Side-chain requirements of a nanobody modelled against a DUF1284 protein

The starting design is a nanobody of 115 residues that sits against a DUF1284 domain-containing protein from Eubacteriales, using all three complementarity-determining regions (CDRs) and a small patch of framework. Every structure and every effect on binding described here comes from computational prediction, and none is measured.

Target sequence: MSAPIPLRPHHLLCTQGYSGHGYSKAYVAHMNEVTGRLRTDPDILVRIVFGNDTLCSVCPHASETAEGLLRCDTEAKVRAFDERTAAFAGIHEGIYRYQDLIQRINRSMTPEKMDEICGSCSWAKMSACKANVISGRYLL

Starting nanobody sequence: EVQLVESGGGLVQAGESLRLSCAASGSIFYYAGLGWYRQPPGKQREGVAAIYGGYYTTYAESVKGRFAISKANAKNTVYLQMNSLRPEDTAVYYCKVRAYGRSYWGQGTQVTVSS

Folding the sequences together gives this model.
Amino acid sequence: MSAPIPLRPHHLLCTQGYSGHGYSKAYVAHMNEVTGRLRTDPDILVRIVFGNDTLCSVCPHASETAEGLLRCDTEAKVRAFDERTAAFAGIHEGIYRYQDLIQRINRSMTPEKMDEICGSCSWAKMSACKANVISGRYLL
Amino acid sequence: EVQLVESGGGLVQAGESLRLSCAASGSIFYYAGLGWYRQPPGKQREGVAAIYGGYYTTYAESVKGRFAISKANAKNTVYLQMNSLRPEDTAVYYCKVRAYGRSYWGQGTQVTVSS
Repeated sequence: MSAPIPLRPHHLLCTQGYSGHGYSKAYVAHMNEVTGRLRTDPDILVRIVFGNDTLCSVCPHASETAEGLLRCDTEAKVRAFDERTAAFAGIHEGIYRYQDLIQRINRSMTPEKMDEICGSCSWAKMSACKANVISGRYLL
Repeated sequence: EVQLVESGGGLVQAGESLRLSCAASGSIFYYAGLGWYRQPPGKQREGVAAIYGGYYTTYAESVKGRFAISKANAKNTVYLQMNSLRPEDTAVYYCKVRAYGRSYWGQGTQVTVSS
């Protein structure tokens, strides 16, 4: 029985869009393990956090302070993605089934709304986010 | 809060092997940067090995081919198999992970390799 996976709101989109491309081999390996579990276990729990999550831990924009805290070089930008995603789907901090959250998001999502939420994302052109979210590819 | 406890250190002769273990207080499944560092006597702490996603591993050049990192998610444990040990491998070995917006370190375990 696993502890809930910490995810920030906009990573509910990114974990659906991930298609094997990433910043580094370390990132790809981590994403393969995490998304593999999220996409296949209908009961897996996530903890919604507004800050660094499991994906941020391997991101090249993350740096470590002397005290061991992880900082994101683009935190303001990605926090805006989080806030827009959370507002779209009515998501708050807490523990949820991943499937419940992505079903809530995908039910009403459009390509145009995705551009409004995270169109400036570094991965927007390379990610399968739009295709996978709109089709409901990982809805179980 | 993650707690990490290393074990398996000790005194061995050159050419022998040791296996270090790092037991974590929580699920290591989604921890990032699971790795081992060491601090030789009088030197700065240096990276030794890291594992990502259970299969992508990195090693310091000085230990490649001799050391192997692995993990067992079901046991919440990371391992460092150290073969063909040399006196230069003498150090305090530390386990490190990234989780919950920060890094966590173990207390360290002493490995001493005599000639």

Residues are numbered sequentially along each chain, without an antibody numbering scheme. In CDR1, Phe29 lies against target Ile5, Glu33 and Arg37, while Tyr30 covers target Pro4 to Pro6. The CDR2 residues Tyr52, Tyr55 and Tyr56 line the target helix that carries Ala26 and Ala29, and framework residues Lys71 and Asn73 engage target Glu33. CDR3 forms salt bridges from Lys96 and Arg98 to target Glu64 and pairs its backbone with target Gly68 and Leu70. Each new design is made from, and compared with, the best one so far, called the template.

Once G53S is made in CDR2, the binder is predicted to grip the target far more loosely than the template does. Gly53 only grazes target Ala29, His30 and Glu33, and with serine no reliable binding pose emerges. Glycine may allow a close approach to the helix, or a loop conformation, that even a small side chain disturbs.

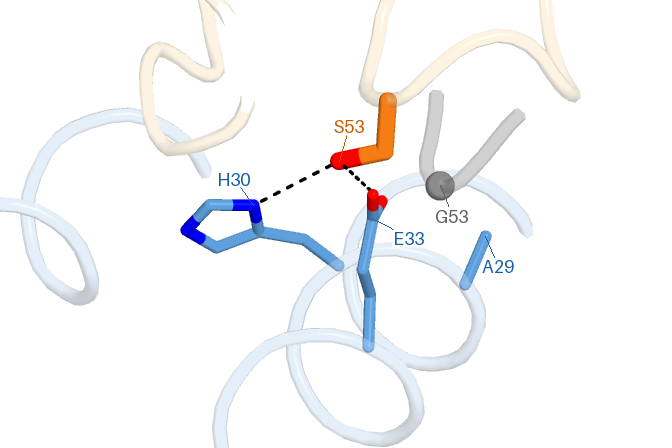
G53S is shown beside target Ala29, His30 and Glu33, with the old residue gray, the new one orange and target residues blue. The close-ups each come from a single predicted structure, whose polar contacts are dashed; the text counts only contacts that most of the models share.

With G53Q, the modelled binder grips much worse. The glancing contacts of glycine give way to a complex that cannot be placed with confidence. Glutamine is flexible and could in principle hydrogen-bond to target Glu33, but its reach appears to offer no compensation.

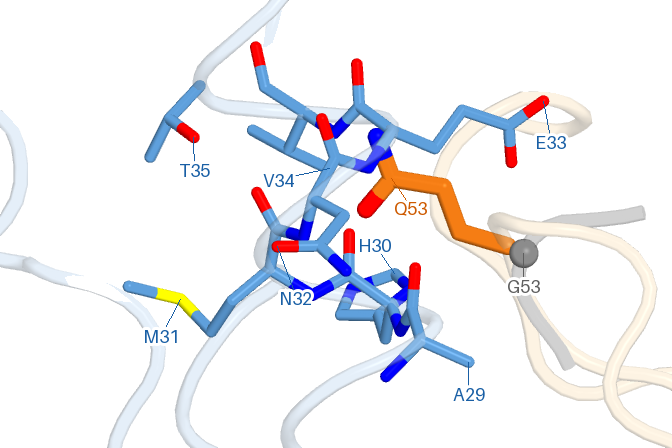
G53Q is laid onto the template's pose near target Ala29, His30 and Glu33.

The binder with Y31F in CDR1 should bind more avidly than the starting design, and it becomes the template. Both rings barely reach target His30, and binder Tyr30 loses a hydrogen bond to the backbone of target Pro4, so the contacts do not explain the gain. Removing the hydroxyl may suit the local environment of the loop.

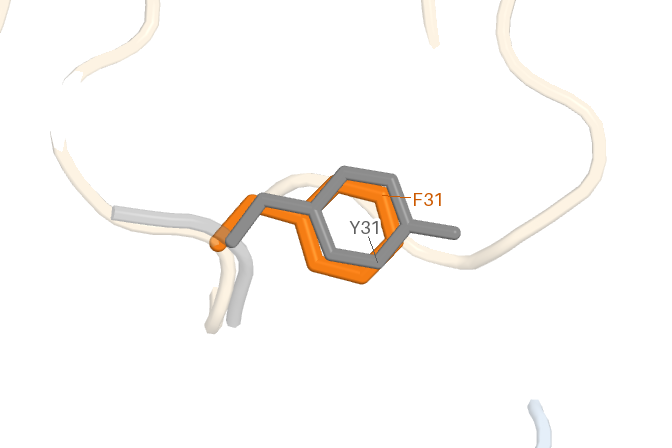
Y31F is shown with no target residue close enough to be drawn.

With Y52L in place, predicted binding falls sharply. Tyr52 of CDR2 rests against target Ala26 and Val58, bridging two helical segments, whereas the leucine design has no dependable pose. Leucine remains hydrophobic but probably lacks the reach and flat face needed to span them.

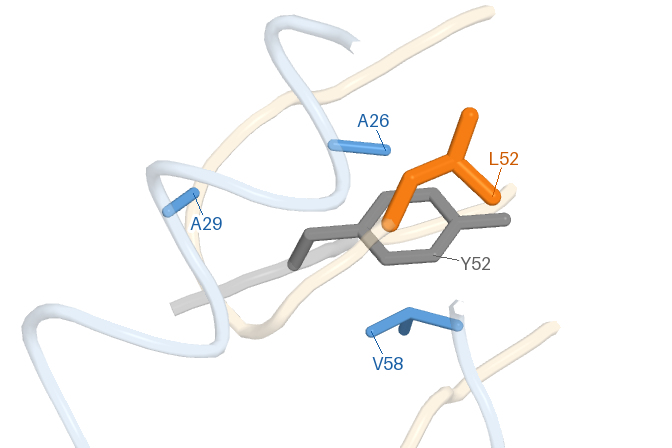
Y52L is laid onto the template's pose beside target Ala26, Ala29 and Val58.

Once A32M is made in CDR1, the binder is expected to hold the target far more loosely. Ala32 touches target Ser57; methionine keeps that contact and adds His30 and Val58, while binder Tyr52 loses its contact with Val58. The longer side chain may crowd a space that alanine fits, so additional contacts need not mean a better interface.

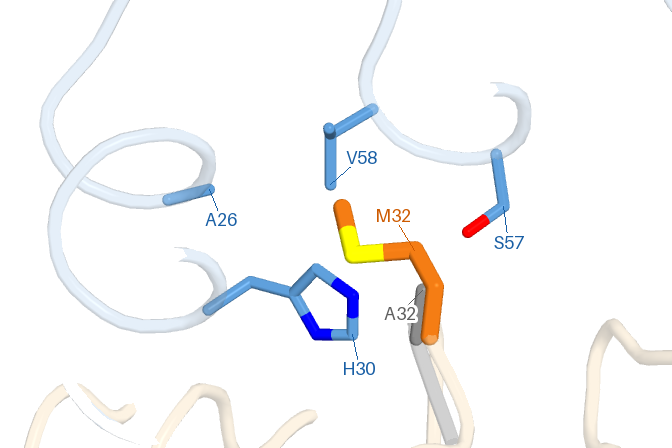
A32M is shown with target Ala26, His30, Ser57 and Val58.

With G101V in CDR3, the computed grip is about the same, and the template keeps glycine. Either residue forms a backbone hydrogen bond with target Leu70, which plausibly explains the tolerance. Elsewhere, binder Arg98 gives up its Glu64 salt bridge and Ser57 packing but bonds to the backbone of target Ala62. Binder Ala32 gains target His30 and Val58 as Tyr52 releases Val58, and these shifts seem to balance.

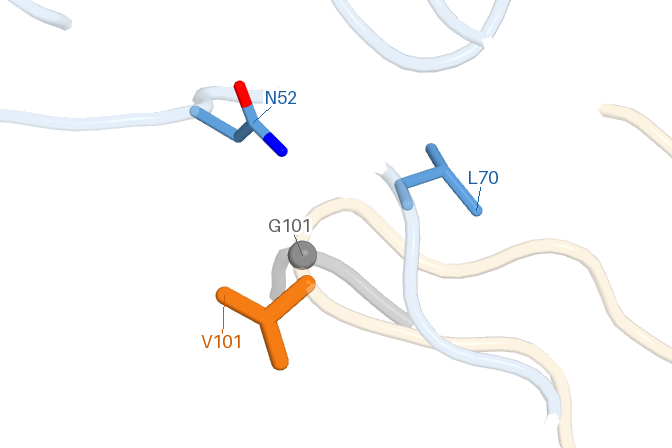
G101V is shown with target Asn52 and Leu70.

The binder with R98W in CDR3 should bind far less avidly than the template. Arg98 pairs with target Glu64, hydrogen-bonds to the Ser57 backbone and lies against Ser57 and Leu70. Tryptophan yields no convincing pose, presumably because a rigid, neutral ring cannot reproduce this combination of polar bonding and packing.

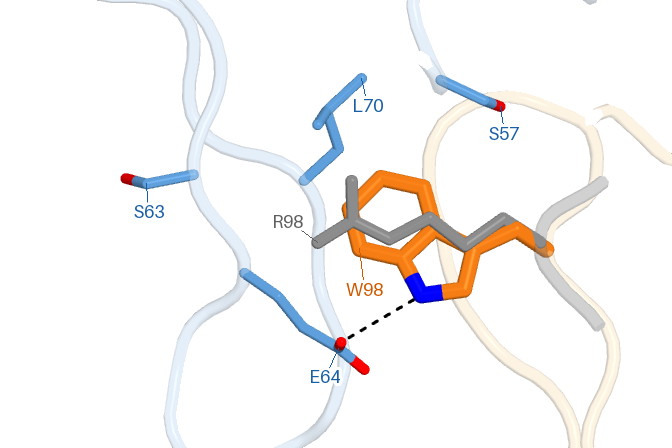
R98W is shown with target Ser57, Ser63, Glu64 and Leu70.

With F31G in place, modelled binding falls. Position 31 still only brushes target His30, so direct contacts give no explanation. Replacing the ring with glycine may leave CDR1 more flexible and less able to present its neighbouring side chains.

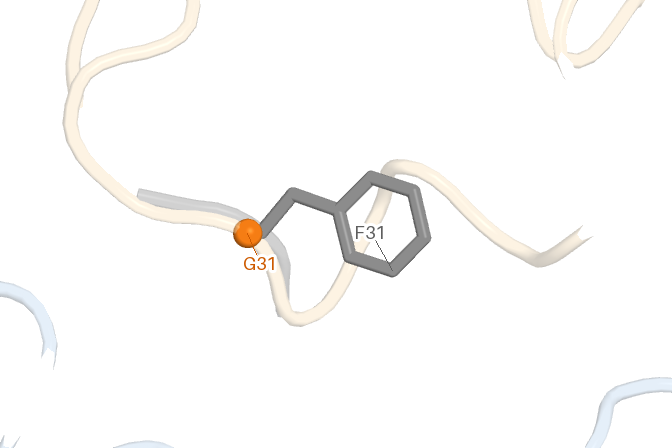
F31G is shown with no target residue within drawing distance.

Once G53F is made, the predicted grip is far looser than the template's. Where glycine skims target Ala29, His30 and Glu33, phenylalanine leaves the binder without a well-defined placement. A nonpolar side chain thus fares as poorly as the polar ones, suggesting a constraint of space or backbone geometry.

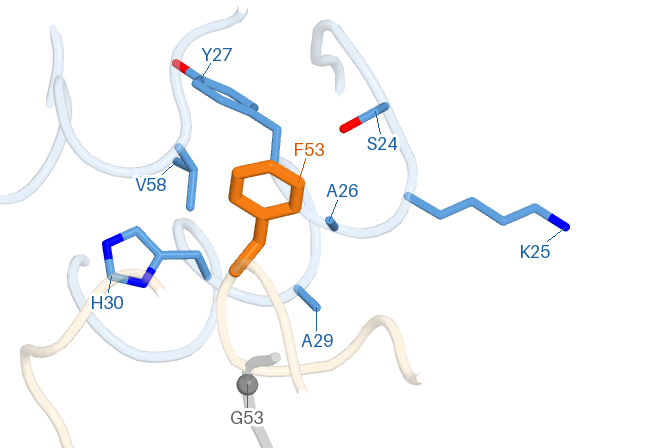
G53F is laid onto the template's pose near target Ala26, Ala29, His30 and Val58.

With G53Y, the binder is again computed to grip much worse. The light contact of glycine with the helix is replaced by an uncertain pose, and adding a hydroxyl to the ring apparently does nothing to relieve the constraint.

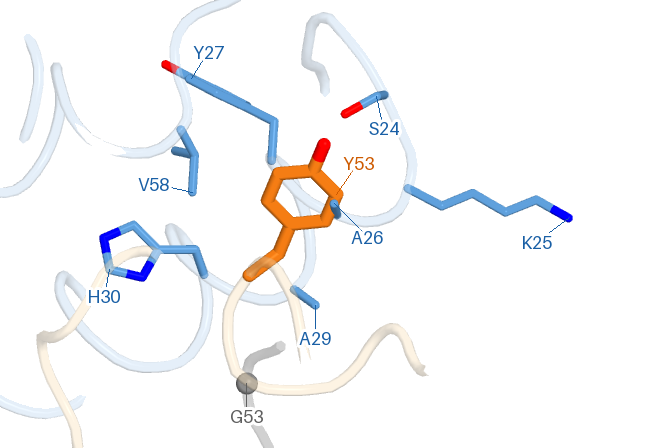
G53Y is laid onto the template's pose near target Ala26, Tyr27, Ala29 and His30.

The binder with F31L should bind about as avidly as the template, which retains Phe31. Leucine has the same marginal contact with target His30. Since leucine matches phenylalanine while tyrosine and glycine fall short of it, the position seems to prefer nonpolar bulk, perhaps to support the loop, without needing an aromatic ring.

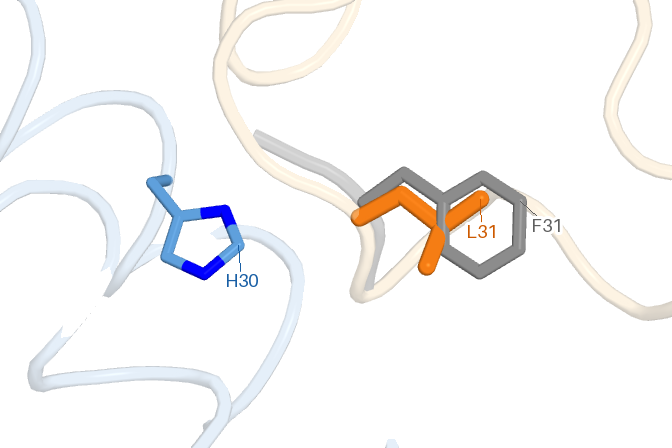
F31L is shown beside target His30.

With F29W in place in CDR1, predicted binding rises, and this design, which also carries Y31F, becomes the template. Phe29 contacts target Ile5 and Arg37; tryptophan keeps both, extends to Val34 and Ile44, and hydrogen-bonds to Ser2. Binder Ser27 and Tyr30 also gain hydrogen bonds to the backbone of target Ala3, with Tyr30 packing against that residue, although Arg98 no longer packs against target Ser57. The larger indole probably fills this hydrophobic patch more completely while helping to secure the target's N-terminus.

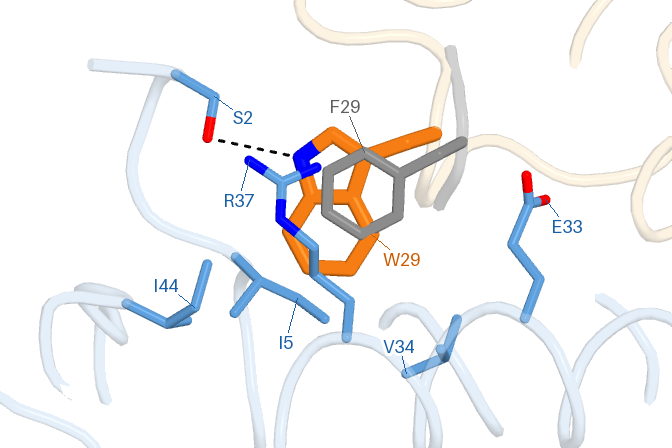
F29W is shown with target Ser2, Ile5, Glu33, Val34, Arg37 and Ile44.

Once Y56R is made in CDR2, the binder is expected to grip far more loosely than the new template. Tyr56 lies over target Lys25 and Ala26, whereas the arginine design finds no reliable pose. The substitution removes an aromatic surface and would bring a positive charge near the lysine, either of which could be responsible.

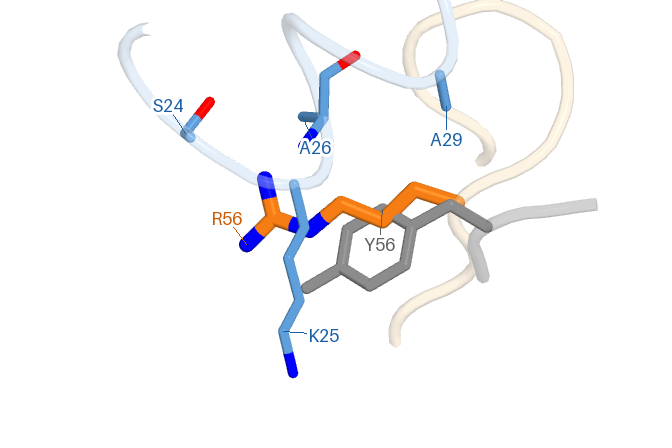
Y56R is laid onto the template's pose beside target Ser24, Lys25, Ala26 and Ala29.

With Y55R, the modelled binder grips worse. Tyr55 covers target Ala29 and hydrogen-bonds to Asn32, but arginine makes no persistent contact, and the return of packing between binder Arg98 and target Ser57 does not make up the difference. Tyrosine seems to suit this helical surface by combining a flat ring with a polar tip.

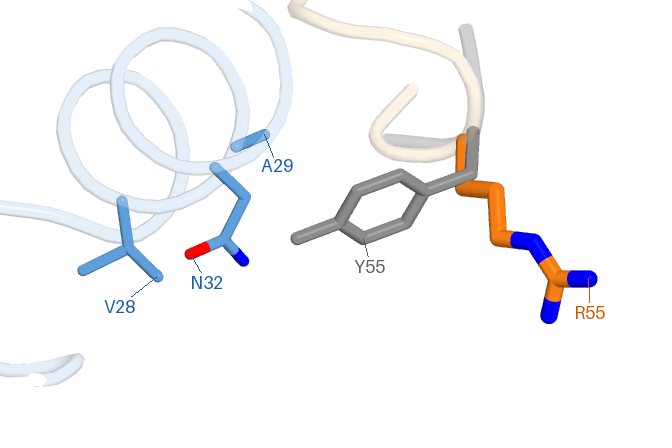
Y55R is shown with target Val28, Ala29 and Asn32.

The binder with G53Y, now made on the Trp29 template, should bind far less avidly. Glycine still lies just within reach of target Ala29, His30 and Glu33, and tyrosine again leaves the pose unresolved. The improvement in CDR1 does not appear to relax the restriction in CDR2.

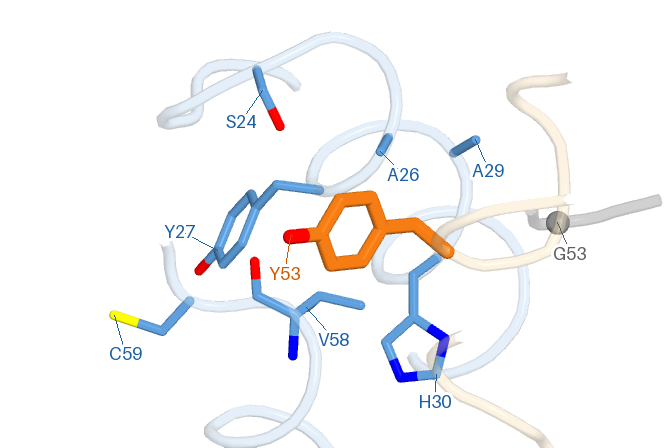
G53Y is laid onto the Trp29 template's pose near target Ala26, Ala29, His30 and Val58.

With Y52I in place, computed binding drops steeply. Tyrosine's packing against target Ala26 and Val58 gives way to a complex with no trustworthy arrangement. Together with the leucine design, this suggests that a branched aliphatic side chain cannot replace the ring.

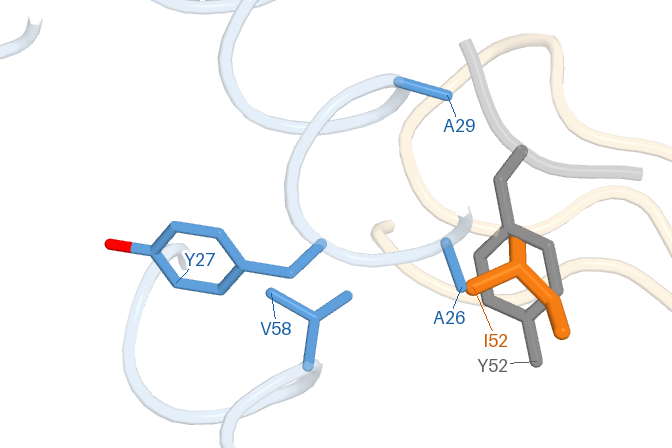
Y52I is laid onto the template's pose beside target Ala26, Tyr27, Ala29 and Val58.

Once R98V is made, the binder is predicted to hold the target much more loosely. Valine touches target Ser57 and Leu70 but forms neither arginine's salt bridge to Glu64 nor its hydrogen bond to the Ser57 backbone. Binder Ala32 gains contact with target His30, while Ser27 and Tyr30 let go of target Ala3. Packing alone appears insufficient at position 98.

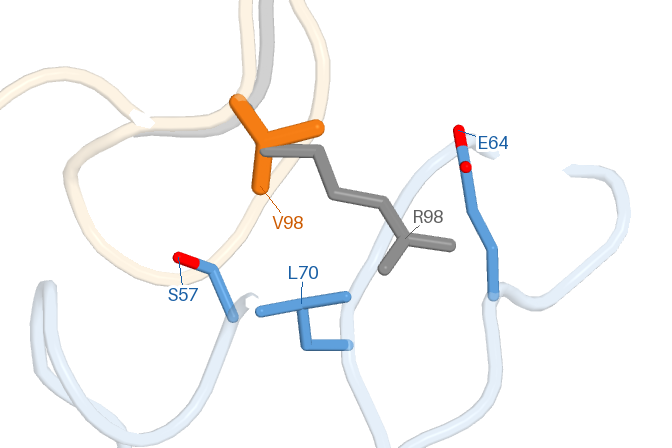
R98V is shown with target Ser57, Glu64 and Leu70.

With R98F, the predicted grip is also far worse. Phenylalanine rests against target Thr54, Ser57 and Leu70 without arginine's polar bonds. CDR1 again loses target Ala3, although Trp29 gains target Glu33 and Tyr30 gains target Val34 and a bond to the Pro6 backbone. Because the G101V design loses the Arg98 salt bridge at no evident cost, the backbone hydrogen bond to Ser57, alone or with the charge, may be what these replacements lack.

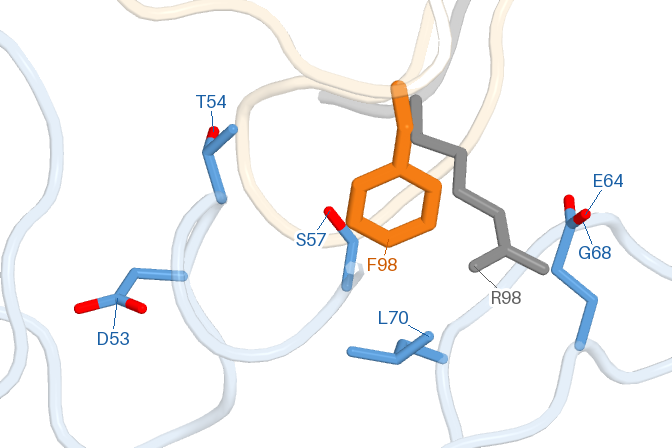
R98F is shown with target Thr54, Ser57, Glu64 and Leu70.

The best design overall is F29W/Y31F, which has a confidently modelled interface and is predicted to bind far better than the starting nanobody.

Final nanobody sequence: EVQLVESGGGLVQAGESLRLSCAASGSIWYFAGLGWYRQPPGKQREGVAAIYGGYYTTYAESVKGRFAISKANAKNTVYLQMNSLRPEDTAVYYCKVRAYGRSYWGQGTQVTVSS

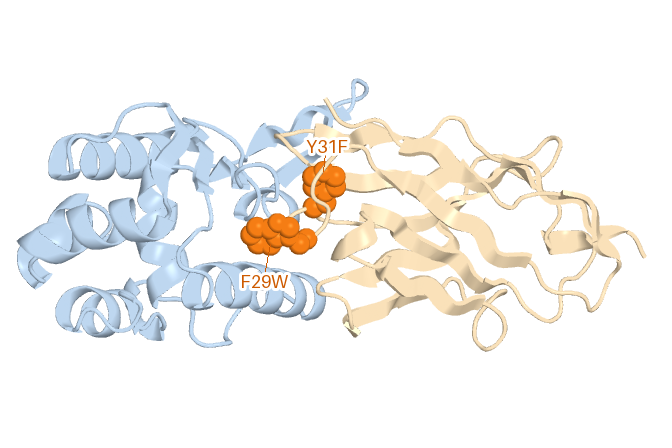
The whole final complex is shown with the target pale blue, the binder pale orange and the F29W/Y31F side chains as orange spheres.

Against this target, the predictions favor a binder that combines aromatic packing in CDR1 and CDR2 with polar bonding in CDR3. In CDR1, tryptophan at position 29 suits the patch formed by target Ile5, Val34, Arg37 and Ile44, with Tyr30 lying along the target's N-terminal segment and a nonpolar phenylalanine or leucine at position 31. In CDR2, tyrosines at 52, 55 and 56 suit the helical face around target Ala26 and Ala29. In CDR3, arginine is favored at 98, where it reaches both the target's Ser57 backbone and Glu64, whereas position 101 binds through its backbone and accepts glycine or valine. The polar contacts of binder Lys71, Asn73, Lys96, Arg102 and Ser103 persist, although no substitution tests their importance.

The predictions disfavor every side chain tried in place of Gly53, the bulk of methionine at 32, glycine at 31, branched aliphatic residues at 52, arginine at 55 or 56, and hydrophobic replacements for Arg98. Added bulk is favored at position 29, where the target seems to have room for it, while positions 32 and 53 appear best left small.